The target is the bacillithiol system protein YtxJ from unclassified Bacteroidota, possibly a single domain of it.

Target sequence: MKWIEINNTRELEQFLANADKTQPLIIFKHSTRCSVSRMSKQLFEGEWKNDKEVYLINVVENRETSNSVASKFGIQHESPQILVIKNGRCIYDASHSMIDANTVSGYM

Starting nanobody, numbered sequentially along the chain: QVQLQESGGGLVQPGGSLRLSCAASGTTVGENWMGWYRQAPGKERELVASIFRDGDTVYAESVEGRFTISRDNVKNTLYLQMNSLKPEDTAMYYCRDEYEDSWGQGTQVTVSS

Backbone model:
């Protein structure tokens, strides 16, 4: 599977604005300082069988970018958290133990 | 029911200016991710500018520094200020509510010497 890092708010905005909005755009918020988040990311990586890239925000180093996702879509911030964006809205989100690659694949 | 109605298009000389308006009903412009798109004859529709729910903006490189997207939440209207217009800006311009996945009917902009 392929991660694309979002390193600042400007990159987030460019990725969102230039994406084909009829297709799902997937954002994984990850805390590198949290063992639960590291395990969640590893499990997701191992179960993700889709060729679609997943965007990654390191919430420790990019707090402003992570908060921008919340303000742009009206979704309360969590970490770890996965969001599926389609047609300008968040159509699915899950956090902590509810993050599941097979469930997210169902939105593809 | 979401309805978007563009206006303000027309014929203008190179270097001129136009301000496009998109009046919305059935949706709230100030709470939604909104965009302006354009389609030139024989070309695919392309993004010109976006304004996100939180007010951040994005522009296509071809219009950077010349166009400004904005909104008036009282009038529930999206705007596109177009300055220093060039012939390559000639297109049908569309307003889109990204959140509702709704489009306007379009307004023609023609830049001709």
């Amino acid at each position: 599977m392929k991660w694309i890092e979002i390193n600042n708010t400007r990159e987030l905005e460019q990725f969102l604005a230039n994406a084909d909005k009829t297709q799902p755009l997937i954002i994984f918020k990850h805390s590198t300082r949290c063992s639960v988040s590291r395990m969640s990311k590893q499990l997701f990586e191992g179960e993700w069988k889709n060729d679609k890239e997943v965007y990654l925000i390191n919430v420790v180093e990019n707090r402003e970018t992570s908060n921008s996702v919340a303000s742009k879509f009206g979704i309360q911030h969590e970490s770890p958290q996965i969001l599926v964006i389609k047609n300008g809205r968040c159509i699915y989100d899950a956090s902590h133990s509810m993050i599941d690659a097979n469930t997210v694949s169902g939105y593809m | 029911q979401v309805q978007l109605q563009e206006s303000g298009g027309g014929l203008v000389q190179p270097g001129g200016s136009l301000r496009l308006s998109c009046a919305a009903s059935g949706t709230t412009v100030g709470e939604n991710w909104m965009g302006w798109y354009r389609q030139a004859p024989g070309k695919e529709r392309e993004l010109v500018a976006s304004i996100f729910r939180d007010g951040d903006t994005v522009y296509a490189e071809s219009v950077e520094g010349r166009f400004t997207i904005s909104r008036d939440n009282v009038k529930n209207t999206l705007y596109l200020q177009m300055n220093s217009l060039k012939p390559e800006d000639t297109a049908m311009y569309y307003c889109r509510d990204e959140y509702e996945d709704s489009w306007g009917q379009g307004t023609q902009v023609t830049v001709s010497s």

All structures and binding outcomes here come from computation rather than experiment.

## Design 1: R53Y

What happens when Arg53, in the nanobody's CDR2, becomes tyrosine?

Result: Predicted affinity decreases sharply. Arg53 rests against the target's Lys72, while the mutant has no reliable pose. A rigid ring may fit here less well than a flexible, charged chain. The starting design remains the current lead.

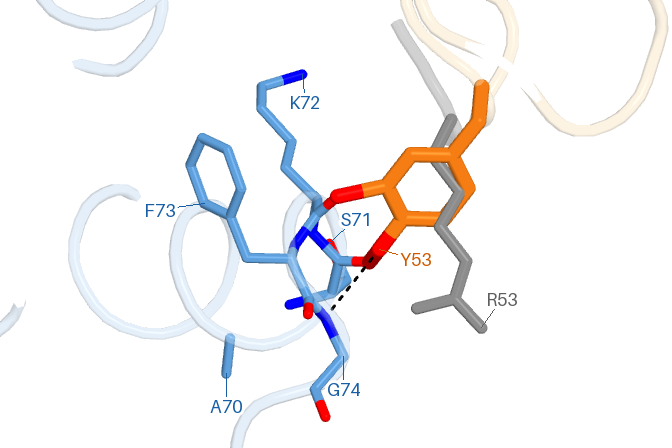
R53Y near target Ser71, Lys72 and Phe73, with the old side chain gray, the new one orange and target residues blue. Dashes in these pictures mark polar contacts in a single prediction; the text counts only contacts that most of the models share.

## Design 2: R53F, D54Q, D101S

How do R53F and D54Q in CDR2 combine with D101S in CDR3?

Result: Predicted binding is much weaker. In the current lead, Asp54 hydrogen-bonds to target Ser71 and forms a salt bridge with Lys72, while Asp101 touches target Asn87. Neutral glutamine cannot make that salt bridge, but with three mutations and an uncertain pose, the cause stays open.

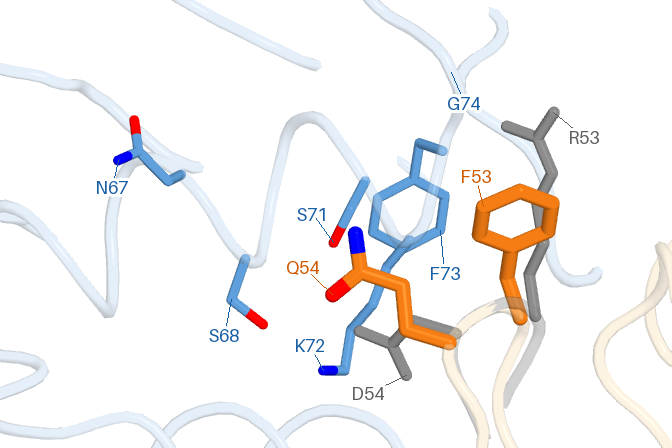
D54Q and R53F overlaid on the earlier pose, near target Ser71 and Lys72.

## Design 3: D54Y

What does tyrosine do in place of the binder's Asp54?

Result: This is a far poorer predicted binder, with no dependable placement on the target. Aspartate's short, charged side chain engages both Ser71 and Lys72 on a target helix. Tyrosine removes the charge and adds bulk, and either could account for the loss.

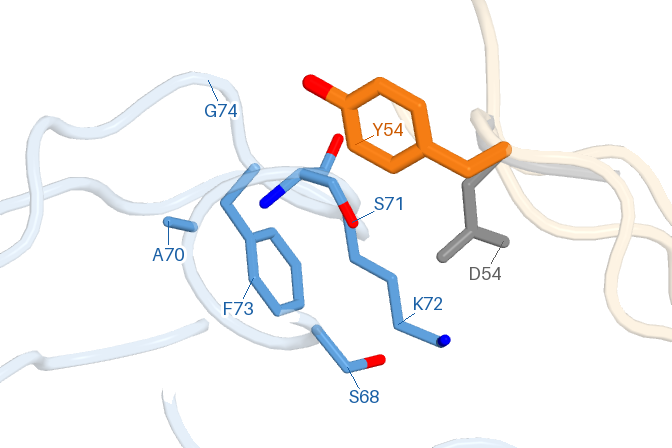
D54Y overlaid on the earlier pose, near target Ser71 and Lys72.

## Design 4: Y99R

How does the design respond to arginine at Tyr99 in CDR3?

Result: Predicted binding is improved, and Y99R joins the current lead. Tyr99 lies against Arg89 on a target strand and makes a backbone hydrogen bond to it. Arg99 keeps the packing, but loses that bond and brings two positive charges together, so the local contacts do not explain the gain. A new hydrogen bond from binder Arg53 to the backbone of target Ser71 may contribute.

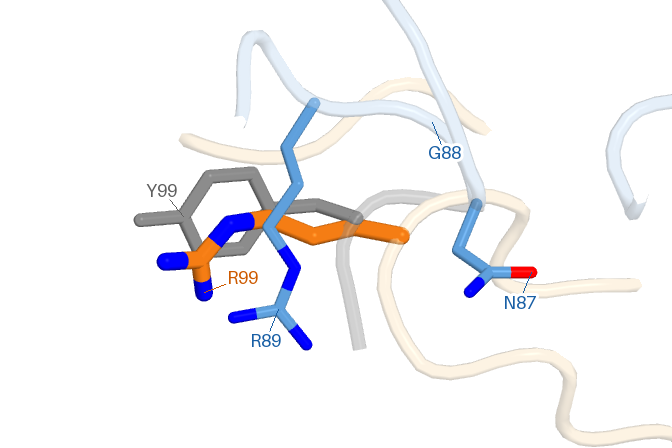
Y99R beside target Asn87, Gly88 and Arg89.

## Design 5: F52V, R96N, E100Q

What follows from F52V in CDR2 with R96N and E100Q in CDR3?

Result: Predicted affinity falls steeply, and the pose is unresolved. Binder Phe52 spans target Glu13, Leu16 and Lys72, a surface valine is probably too small to cover. Arg96 sits near the like-charged target Lys21, and Glu100 grazes Arg89. The three effects cannot be separated.

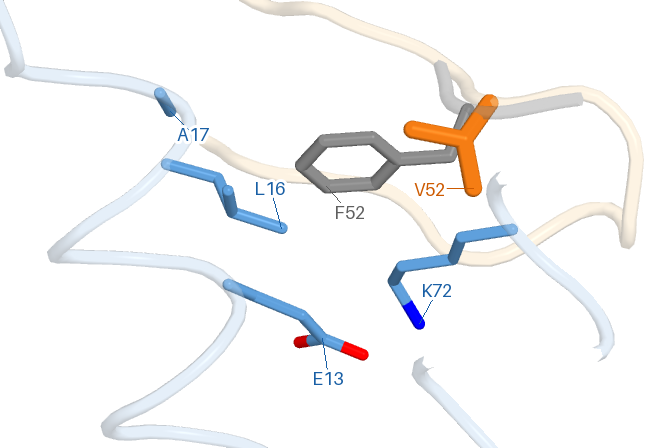
F52V overlaid on the earlier pose, among target Glu13, Leu16, Ala17 and Lys72.

## Design 6: R53P

What if the binder's Arg53 becomes proline?

Result: The mutation is predicted to be strongly deleterious. Arg53 now both touches target Lys72 and hydrogen-bonds to the Ser71 backbone, whereas the mutant has no trustworthy pose. Proline restricts the loop and, like tyrosine, lacks the long, flexible reach that seems useful here.

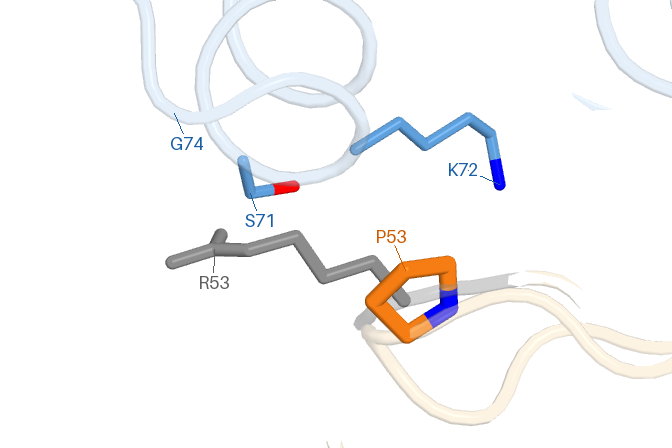
R53P near target Ser71, Lys72 and Gly74.

## Design 7: D54E, T57V, Y59R

How does the nanobody fare with D54E, T57V and Y59R around CDR2?

Result: Predicted binding is reduced. Glu54 keeps the salt bridge to target Lys72, but loses the hydrogen bond and packing with Ser71 and approaches the negatively charged Glu13. Thr57 and Tyr59 only brush target Glu13 and Gln14, and their replacements make no lasting contact.

A new salt bridge between binder Glu98 and target Lys21 does not offset the changes. Aspartate's shorter length may matter, although this design does not isolate it.

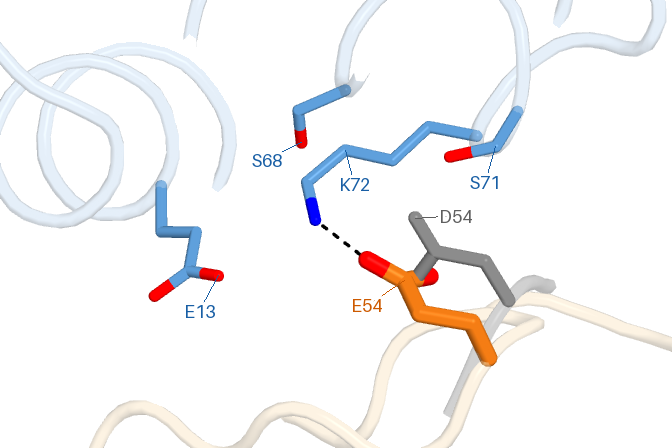
D54E near target Glu13, Ser71 and Lys72.

## Design 8: W33Y, D54S, Y59F

What is the effect of W33Y in CDR1 alongside D54S and Y59F?

Result: Predicted binding is far weaker, and no clear pose emerges. Binder Trp33 covers target Leu16, Lys21, Phe73 and Gly88, and tyrosine offers that largely nonpolar patch a smaller ring. Ser54 also gives up the charge that pairs with target Lys72. Both are likelier causes than the marginal position 59, but neither is tested alone.

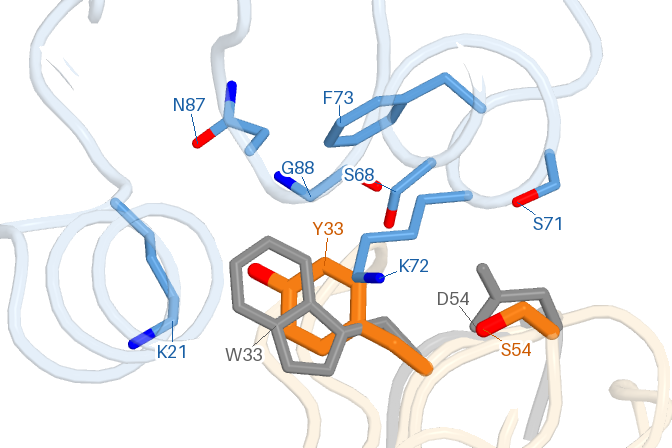
W33Y and D54S overlaid on the earlier pose, near target Lys21, Ser71, Lys72 and Phe73.

## Design 9: E100Y

What does tyrosine bring to position 100 in CDR3?

Result: Predicted affinity decreases greatly. Glu100 only skims target Arg89, and the mutant cannot be placed reliably, so contacts leave the size of the loss unexplained. Its negative charge may help near Arg89, or it may support the loop's shape.

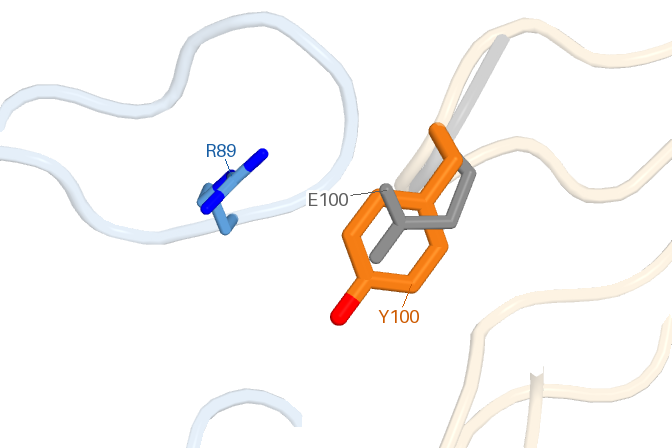
E100Y overlaid on the earlier pose, beside target Arg89.

## Design 10: V29I, D56G, R99V

What comes of one mutation in each CDR: V29I, D56G and R99V?

Result: This design is a better predicted binder and becomes the current lead, carrying all three mutations. Val99 packs against target Arg89, restores the backbone hydrogen bond and removes the pairing of like charges. Gly56 gives up aspartate's salt bridge to target Lys72, but also takes a negative charge away from Glu13, which it now scarcely touches. Position 29 makes no stable target contact either way.

Elsewhere, binder Phe52 gains contact with target Ala17, and binder Val58 with Gln14. Arg53 loses its bond to target Ser71, and Asp54 comes near Glu13. Less repulsion at positions 56 and 99 is a plausible explanation, but no single mutation can take the credit.

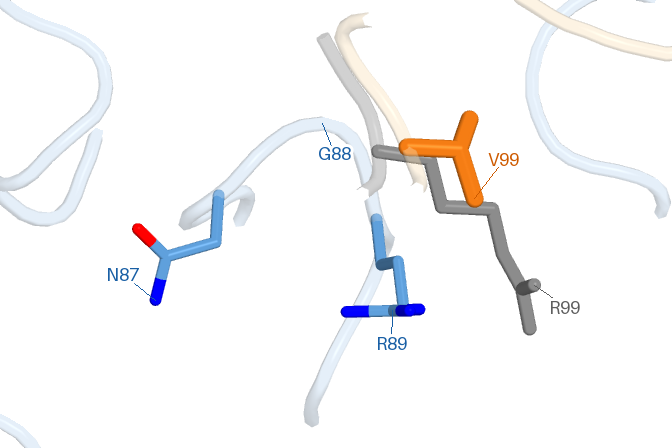
R99V beside target Asn87, Gly88 and Arg89.

## Design 11: F52S

How does serine perform at the binder's Phe52?

Result: Predicted binding is greatly reduced, with no settled pose. Phe52 lies across two target helices, touching Glu13, Leu16 and Ala17 on one and Lys72 on the other. Small, polar serine probably leaves that surface uncovered.

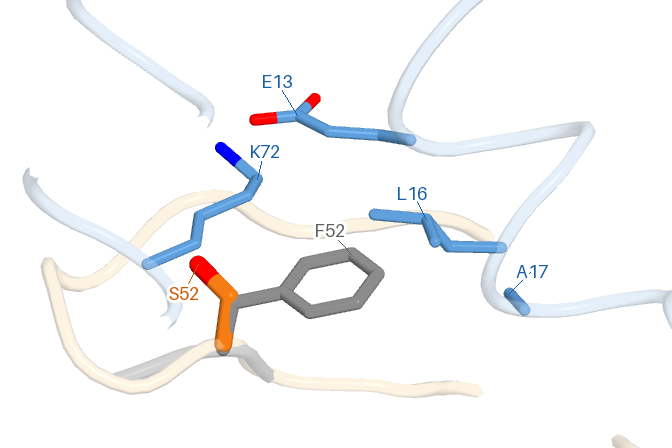
F52S overlaid on the earlier pose, among target Glu13, Leu16, Ala17 and Lys72.

## Design 12: F52Y, D54T, G56R

What happens with F52Y, D54T and G56R together in CDR2?

Result: The combination is predicted to be highly deleterious, and its pose is uncertain. Tyr52 adds a hydroxyl to a ring that packs against target Leu16, Thr54 cannot form a salt bridge with Lys72, and Arg56 adds bulk near Glu13. Any of these could be responsible.

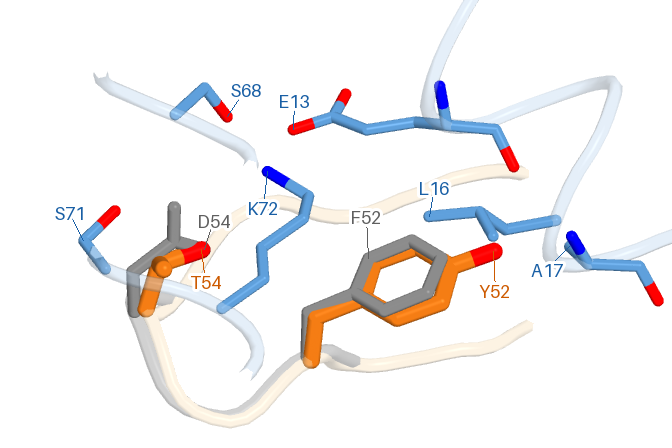
F52Y and D54T overlaid on the earlier pose, near target Glu13, Leu16, Ser71 and Lys72.

## Design 13: W33Q, G56K, T57R

How does W33Q in CDR1 combine with G56K and T57R in CDR2?

Result: Predicted affinity drops a long way, leaving no reliable pose. Glutamine is unlikely to match tryptophan's broad contact with target Leu16 and Phe73. Lys56 and Arg57 put long, positive side chains where the current lead only grazes target Glu13, so the loss cannot be assigned to position 33 alone.

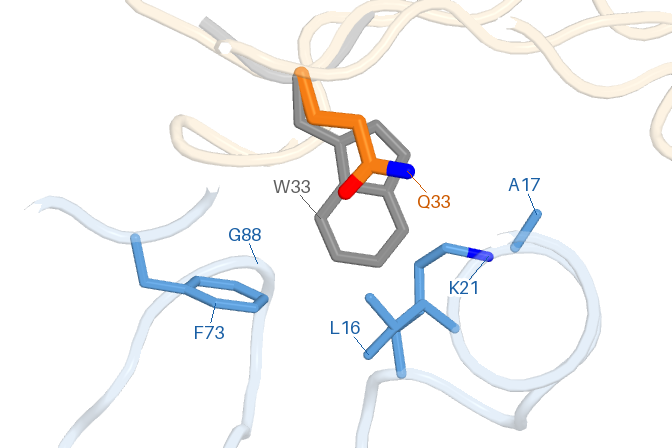
W33Q overlaid on the earlier pose, near target Leu16, Lys21, Phe73 and Gly88.

## Design 14: G56R

What does arginine at binder position 56 do by itself?

Result: Predicted binding is much weaker. Arginine might in principle pair with target Glu13, but no convincing pose appears. Crowding or repulsion from target Lys72 could explain why both glycine and aspartate seem better tolerated. This mutation alone could also account for the loss in design 12.

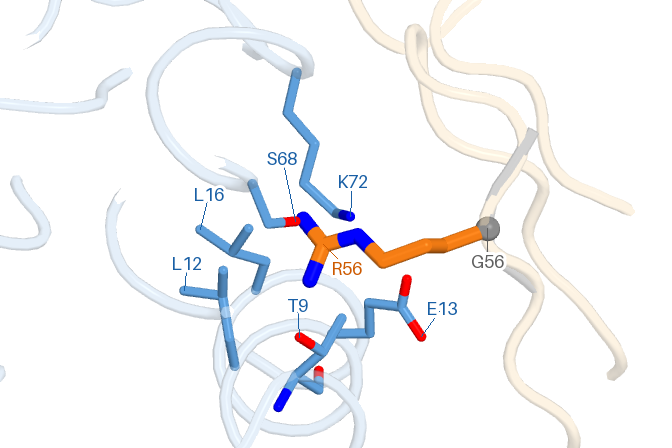
G56R overlaid on the earlier pose, near target Glu13 and Lys72.

## Design 15: R96S

What changes when Arg96, at the base of CDR3, becomes serine?

Result: Predicted binding is essentially unchanged, and the current lead keeps Arg96. The arginine makes only a glancing contact with target Lys21, and serine makes no persistent one. This side chain appears to contribute little.

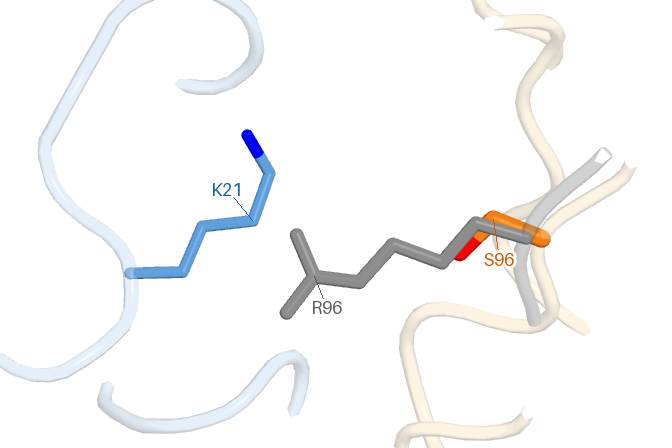
R96S near target Lys21.

## Design 16: F52Q

How does glutamine compare with the binder's Phe52?

Result: The mutant is a much poorer predicted binder, without a dependable pose. Glutamine is longer than serine, but still lacks the flat, nonpolar face that meets target Leu16 and Ala17. Both single mutations suggest that this site favors hydrophobic packing.

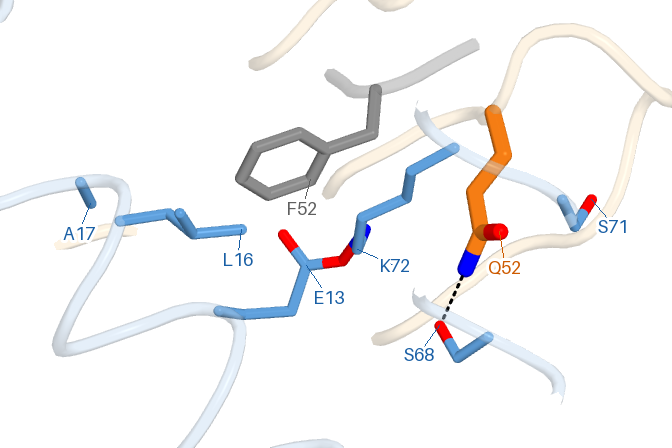
F52Q near target Glu13, Leu16, Ala17 and Lys72.

## Design 17: F52L, V99L, E100S

What is the outcome of F52L in CDR2 with V99L and E100S in CDR3?

Result: Predicted affinity decreases sharply, and the pose is undetermined. Leu52 stays hydrophobic but lacks the ring that spans the two target helices. Leu99 enlarges a residue packed against target Arg89, while Ser100 removes a negative charge nearby. Whether leucine alone could serve at position 52 remains unknown.

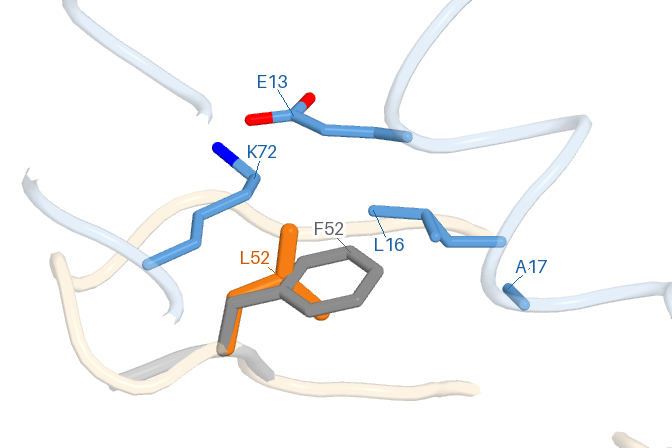
F52L overlaid on the earlier pose, among target Glu13, Leu16, Ala17 and Lys72.

## Design 18: S50H, V99N, E100Q

What do S50H in CDR2 and V99N and E100Q in CDR3 do together?

Result: Predicted binding is severely reduced, with no credible pose. Ser50 just reaches target Ala17, where histidine may be too bulky. Asn99 makes the contact with target Arg89 more polar, and Gln100 removes the neighboring charge. Their individual effects are unresolved.

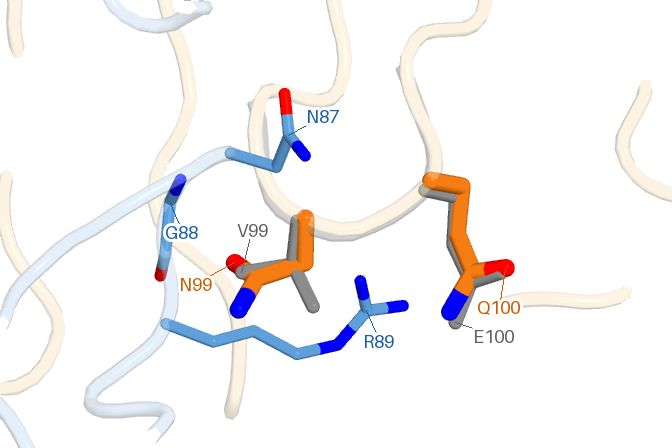
V99N and E100Q overlaid on the earlier pose, near target Asn87, Gly88 and Arg89.

## The overall lead

Design 10 is the best overall, differing from the start by V29I, D56G and Y99V. Its predicted binding is far stronger than the starting design's, though the modelled interface is only moderately confident.

Final sequence: QVQLQESGGGLVQPGGSLRLSCAASGTTIGENWMGWYRQAPGKERELVASIFRDGGTVYAESVEGRFTISRDNVKNTLYLQMNSLKPEDTAMYYCRDEVEDSWGQGTQVTVSS

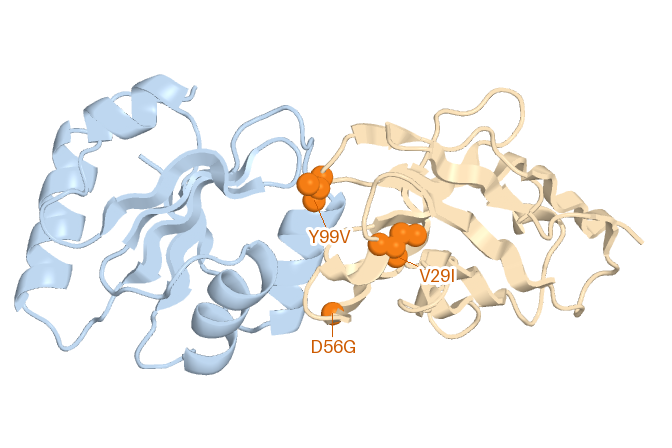
The final complex, with the target pale blue, the binder pale orange and side chains that differ from the start as orange spheres.

## What this target wants

The predictions favor large, nonpolar rings at the center of the interface: binder Phe52 across target Glu13, Leu16, Ala17 and Lys72, and Trp33 over Leu16, Lys21, Phe73 and Gly88. The evidence is firmer for Phe52, since Trp33 changes only in combinations.

Beside them, the models favor a short acid at binder position 54 to engage target Ser71 and Lys72, with flexible Arg53 alongside. Gly56 and Val99 suit the best design, the latter meeting target Arg89 through packing and a backbone hydrogen bond. Binder Leu47, Val58 and Glu98 add packing, and Glu64 forms a salt bridge with target Arg10, though none of these four is tested.

The predictions argue against small or polar residues at binder position 52, tyrosine or proline at 53, tyrosine at 54 and arginine at 56. They also favor keeping Glu100 despite its faint contact, while position 96 tolerates serine.